Scientist: What is the target, and where does the binder sit?

Colleague: It is a nucleic acid-binding protein, or possibly one domain of it. An 86-residue minibinder lies against a mostly helical site where charged side chains surround a small nonpolar patch. All structures here are predicted, and the binding outcomes are computed from them rather than measured.

Scientist: The target sequence is: MTTTYDFPSDLLAGQQELHQVRAELSALLKRLPWSVEPLDAFSDDNGWRKVERPASPGWSADEQAEVEKLRQRERELAVFVSTHRYWSELGGPDRVTARSRLKHAHETPPDGSEDSEDSEDSGQTGRDS

The starting binder, our first reference, is: SSLEDLRRFLDLVRRAMPEMPPAEMLALLERQIARAKSPRLRFALDKLSRVFLARMEDDITAEEFVRRGRELEAEVREALEADAAQ

Binder Arg40, in helix 3, only grazes target Glu37. What does Arg40→Phe do?

Colleague: The variant scores about level with the reference, which stays. Phe40 finds no steady partner, and the binder shifts, losing packing against target Trp59 and Val79.

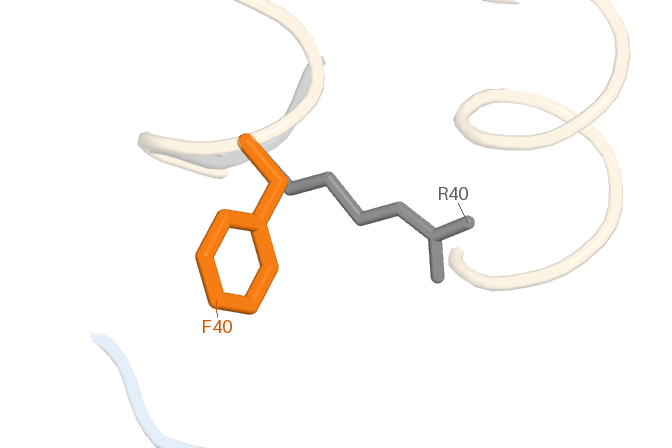
Arg40→Phe, with the old binder overlaid on the new pose, the old side chain gray and the new orange; target residues, blue elsewhere, are too distant to appear. In every panel, a dashed line is a polar contact in that particular model; the text counts only contacts that most of the models share.

Scientist: Binder Phe43 rests on target Trp59, and Leu53 on target Glu74, Arg75 and Ala78. What about Phe43→Leu with Leu53→Val?

Colleague: Predicted affinity is essentially unchanged, so neither is kept. Leu43 meets target Val36, while Val53 retains only Ala78. The original bulk appears dispensable.

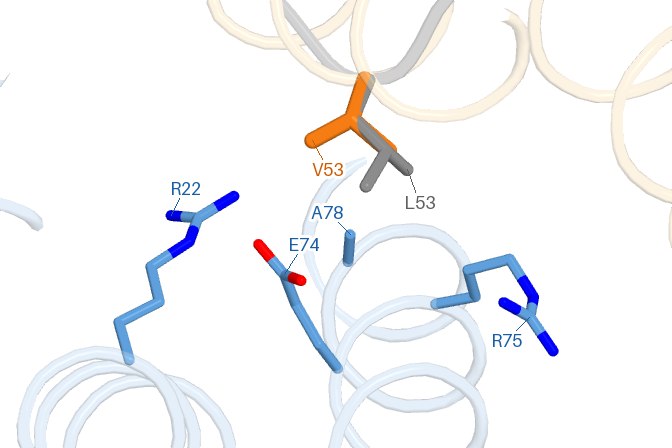
Leu53→Val beside target Arg22, Glu74, Arg75 and Ala78.

Scientist: Binder Ile33, in helix 2, leans on target Arg75. Binder Glu57 forms a salt bridge with target Arg22 and a backbone hydrogen bond to Lys103. How do Ile33→Asn and Glu57→Gln fare?

Colleague: The pair is predicted to bind more weakly and is dropped. No reliable placement emerges, so contacts cannot explain the loss.

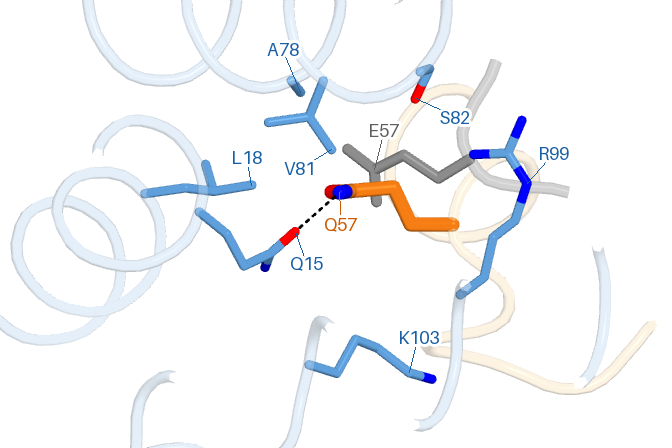
Glu57→Gln with target Gln15, Leu18, Arg99 and Lys103.

Scientist: And Glu30→Asp, where the binder's glutamate lies near the similarly charged target Glu76?

Colleague: It scores about the same, and the reference stands. Asp30 forms a salt bridge with target Arg75, but binder Pro39 leaves target Val36, perhaps offsetting that.

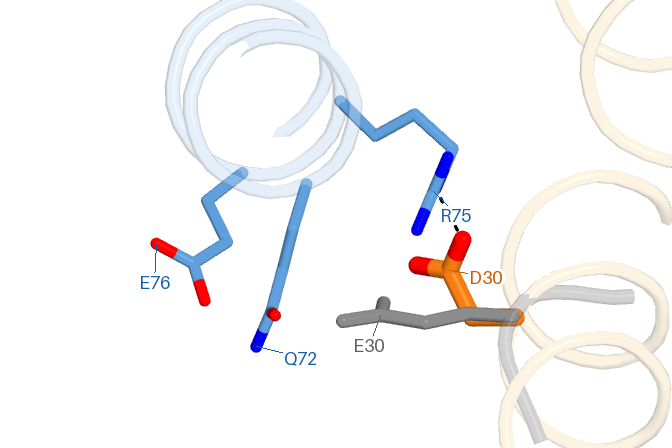
Glu30→Asp near target Gln72, Arg75 and Glu76.

Scientist: Binder Asp46 lies against target Arg71 and pairs with Arg75. What if Asp46→Asn accompanies Phe43→Gln, replacing the ring on target Trp59?

Colleague: This variant is predicted to bind far more tightly and becomes the reference. Gln43 touches target Val36. Asn46 stays against Arg71 and hydrogen-bonds to target Glu68 and Arg75. An amide both donates and accepts hydrogen bonds, which may suit these oppositely charged neighbours, though neither mutation is tested alone.

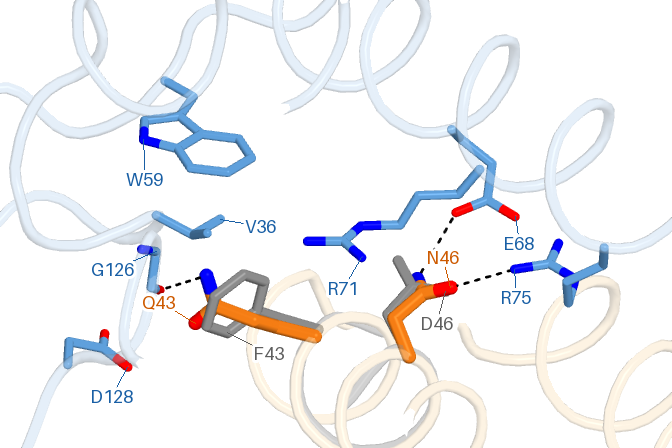
Phe43→Gln and Asp46→Asn among target Val36, Trp59, Glu68, Arg71 and Arg75.

Scientist: In this reference, binder Glu30 has a salt bridge to target Arg75. What follows from Glu30→Ser?

Colleague: Predicted affinity is higher, and the mutation is carried forward. Ser30 hydrogen-bonds to target Gln72 and Arg75, and binder Ala23 reaches target Val79. A small hydroxyl side chain may let helix 2 settle closer.

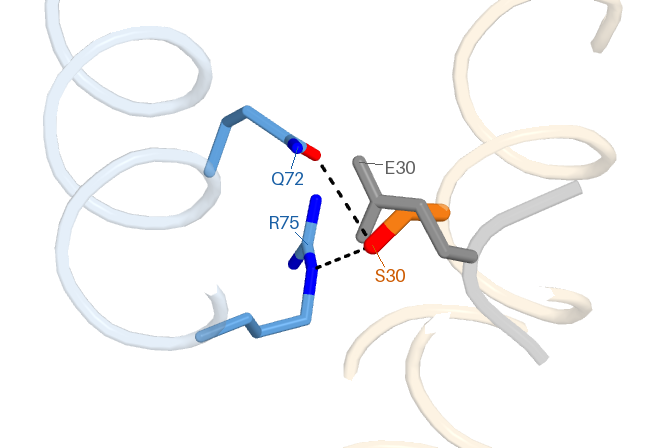
Glu30→Ser beside target Gln72 and Arg75.

Scientist: Consider Arg40→Trp, Asn46→Leu, Arg50→Asn and Met56→Leu. On the target, Arg40 brushes Glu37, Asn46 links Glu68 and Arg75, Arg50 pairs with Glu74 and touches Ser129, and Met56 covers Ala78, Val79 and Ser82.

Colleague: That variant scores far below the reference and is discarded. The binder shifts, Trp40 has no stable contact, and Asn50 merely skims target Arg71. Leu56 still covers its patch, but Leu46 keeps only the Arg71 packing. Lost polar bonds at 46 and 50 are a plausible cause.

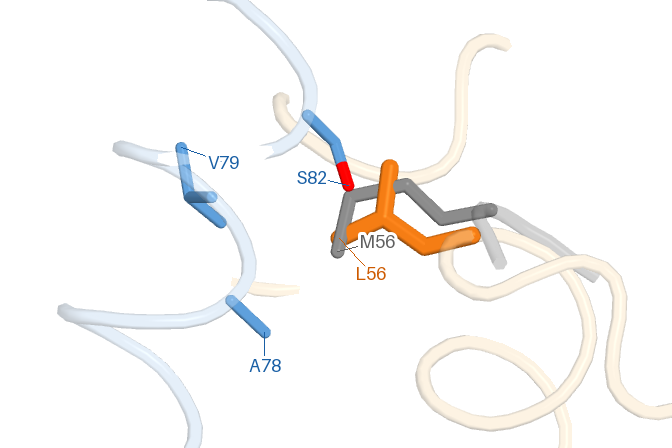
Met56→Leu against target Ala78, Val79 and Ser82.

Scientist: What about Ile33→Lys, Arg42→Glu, Arg50→Pro and Glu57→Asp? Their present target partners include Glu68, Gln64, Glu74 and Arg22, respectively.

Colleague: Together they are predicted to weaken binding greatly, and none is kept. The binder's position becomes uncertain. Proline may disrupt helix 3, but its effect cannot be separated from the others.

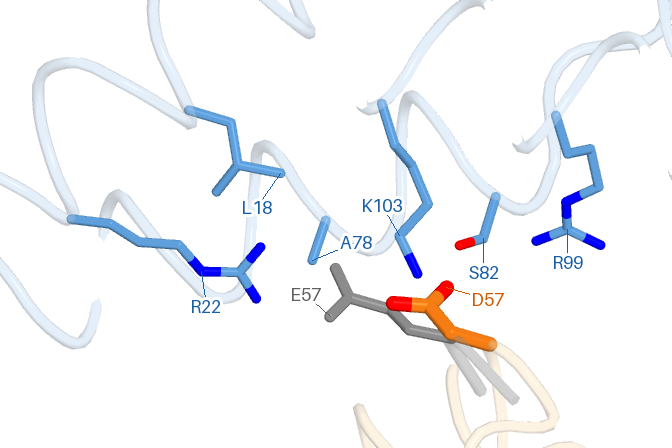
Glu57→Asp, overlaid on the earlier pose, with target Leu18, Arg22, Arg99 and Lys103.

Scientist: And Glu57→Ser alone, at the residue contacting target Arg22 and Lys103?

Colleague: Predicted affinity is lower, so Glu57 stays. Serine preserves the backbone bond to Lys103 but loses the salt bridge, and several packing contacts elsewhere disappear. It may be too short for this position.

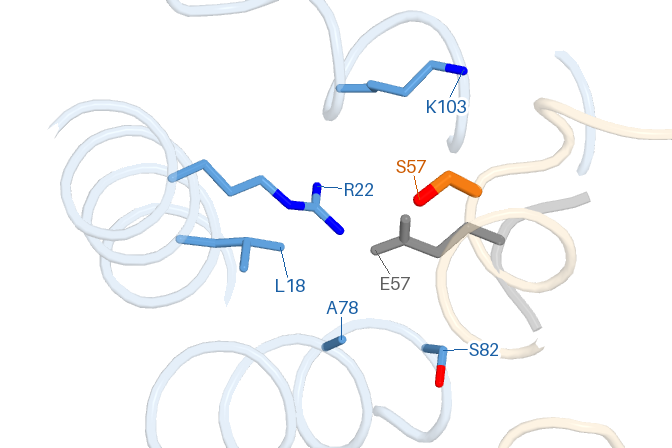
Glu57→Ser near target Leu18, Arg22 and Lys103.

Scientist: Binder Ile33 touches target Glu68, and Leu53 touches target Glu74. How does Ile33→Ala with Leu53→Phe compare?

Colleague: It is predicted to bind much more weakly and is set aside. With no dependable pose, lost packing at 33 and crowding at 53 are only guesses.

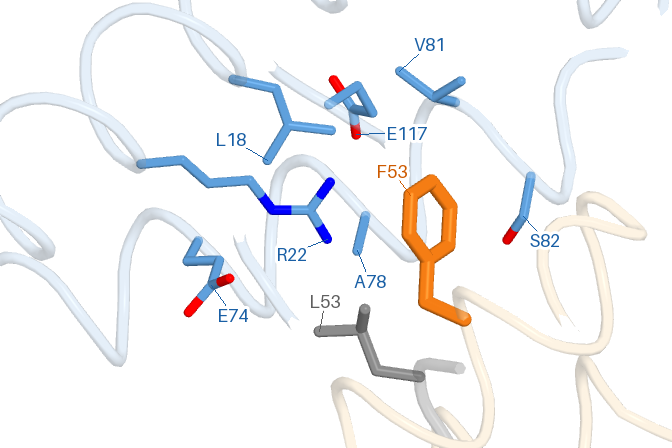
Leu53→Phe among target Leu18, Arg22, Glu74 and Ala78.

Scientist: Take Ala27→Arg, Arg50→Gln, Leu53→Ile and Phe65→His. Binder Ala27 and Phe65 lack steady target contacts, while Arg50 and Leu53 both meet target Glu74.

Colleague: The variant scores above the reference and replaces it. Gln50 hydrogen-bonds to Glu74, and Ile53 fits against target Glu74, Arg75 and Ala78. Arg27 just reaches target Val79 and Thr83, while His65 has no regular partner. Fuller packing and less positive charge near target Arg71 may help, but no single mutation can be credited.

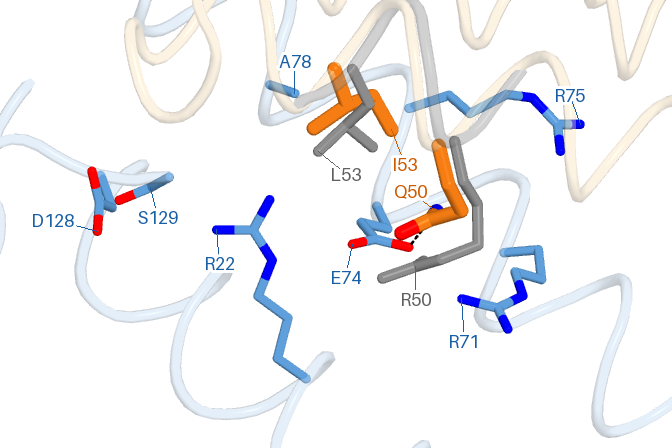
Leu53→Ile and Arg50→Gln with target Arg71, Glu74, Arg75 and Ala78.

Scientist: Binder Ile33 and Ile53 now both lean on target Arg75. What do Ile33→Val and Ile53→Val change?

Colleague: Predicted affinity holds about steady, and the isoleucines remain. Val33 keeps Arg75, and Val53 touches target Arg22, Glu74 and Ala78. Gains and losses elsewhere may balance, including a new hydrogen bond from binder Gln43 and a lost one from Gln50.

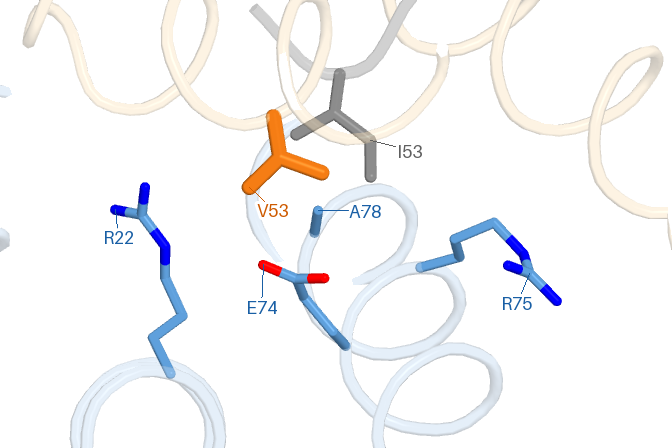
Ile53→Val beside target Arg22, Glu74, Arg75 and Ala78.

Scientist: How about Arg27→Tyr, at the fringe of target Val79 and Thr83, with Gln50→Lys, replacing the amide bonded to target Glu74?

Colleague: This scores far below the reference and is not adopted. The pose moves, and Tyr27 makes no lasting contact. Lys50 pairs with target Asp121 but sits near Arg71, so repulsion may contribute.

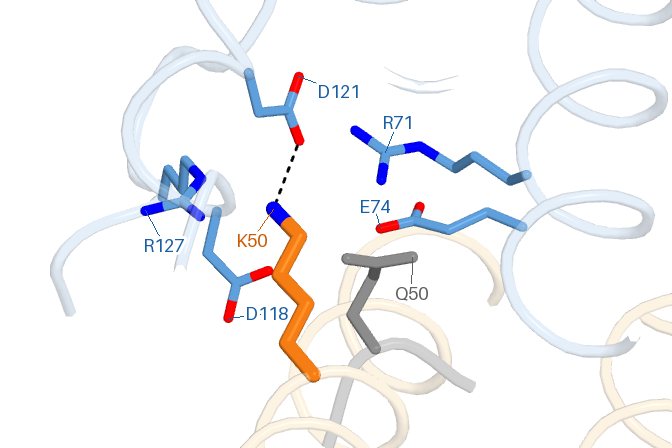
Gln50→Lys near target Arg71, Glu74 and Asp121.

Scientist: Suppose Ser30→Gln, Gln43→Tyr, Asn46→Gln and Met56→Gln come together. On the target, Ser30 bonds to Arg75, Gln43 touches Val36, Asn46 links Glu68 and Arg75, and Met56 covers the Val79 patch.

Colleague: Predicted affinity is much lower, leaving the reference in place. No trustworthy arrangement is available to show why. Longer side chains around Arg75, or a polar group on the nonpolar patch, might fit poorly.

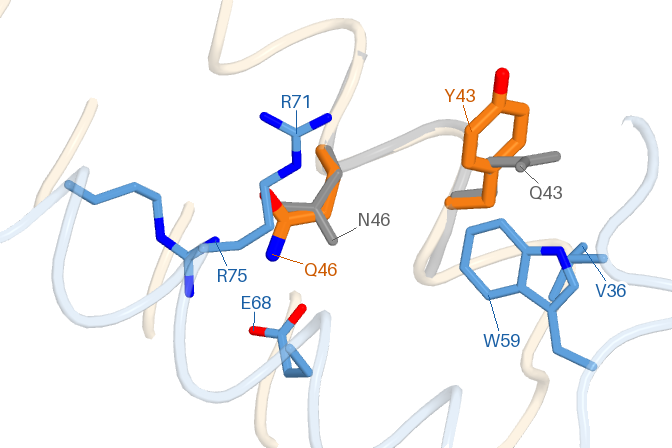
Asn46→Gln and Gln43→Tyr, overlaid on the earlier pose, with target Val36, Trp59, Glu68, Arg71 and Arg75.

Scientist: What does Glu57→Gln do alone, given the glutamate's salt bridge to target Arg22?

Colleague: It scores on a par with the reference, which is retained. Gln57 hydrogen-bonds to target Gln15, rests on Leu18 and makes a backbone bond to Lys103. Taken with the serine result, this suggests reach matters more than charge.

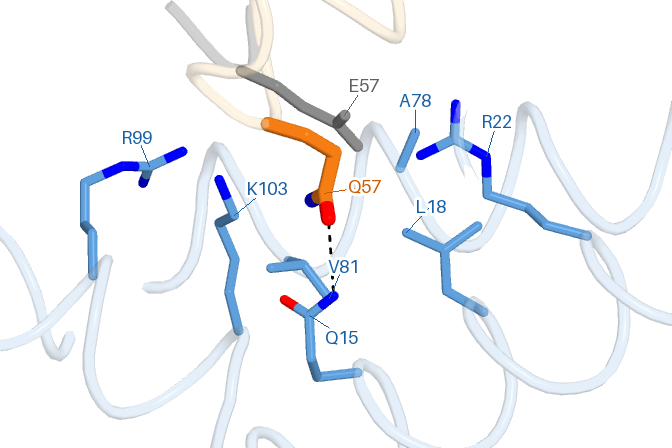
Glu57→Gln among target Gln15, Leu18, Arg22 and Lys103.

Scientist: And Ile53→Trp, where isoleucine sits against target Glu74, Arg75 and Ala78?

Colleague: It is predicted to weaken binding sharply and is rejected. Trp53 spreads over target Leu18, Arg22, Glu74 and Ala78, but binder Gln50 loses its hydrogen bond, Met56 its contact with target Val79, and Glu57 its salt bridge. The large ring probably displaces its neighbours.

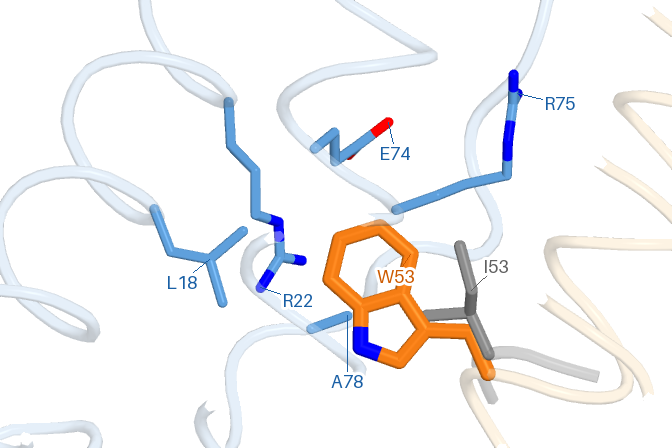
Ile53→Trp with target Leu18, Arg22, Glu74, Arg75 and Ala78.

Scientist: Which design is best overall?

Colleague: The one carrying Ala27→Arg, Glu30→Ser, Phe43→Gln, Asp46→Asn, Arg50→Gln, Leu53→Ile and Phe65→His. It is predicted to bind far more tightly than the start, with a confidently modelled interface.

Its sequence is: SSLEDLRRFLDLVRRAMPEMPPAEMLRLLSRQIARAKSPRLRQALNKLSQVFIARMEDDITAEEHVRRGRELEAEVREALEADAAQ

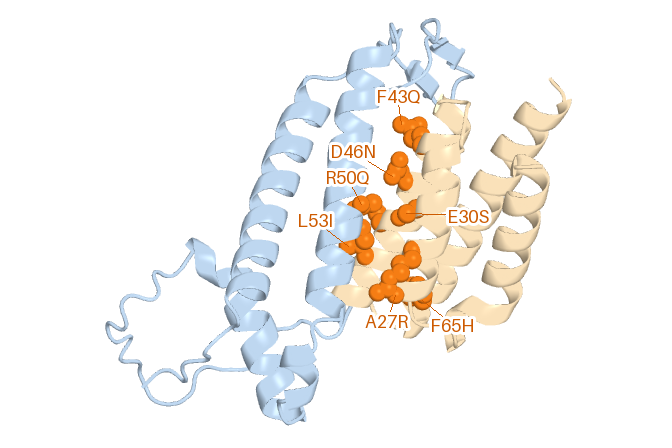
The final complex, with the target pale blue, the binder pale orange and mutated side chains as orange spheres.

Scientist: So what does this target want from a binder?

Colleague: The predictions favor neutral hydrogen-bonding side chains facing its mixed charges: binder Ser30 at target Arg75, Asn46 between target Glu68 and Arg75, and Gln50 at target Glu74. Of these, only serine's benefit is isolated.

They also favor moderate nonpolar residues, with binder Leu26, Ile33, Ile53 and Met56 covering the target from Arg75 to Ser82. At one end, binder Pro39, Arg42 and Gln43 meet the surface around target Val36 and Gln64. At the other, binder position 57 suits glutamate or glutamine, and Asp59 pairs with target Lys103.

They disfavor a large aromatic at 53 and a short side chain at 57. More tentatively, since these come only in combinations, they argue against replacing Asn46 or putting proline or lysine at 50.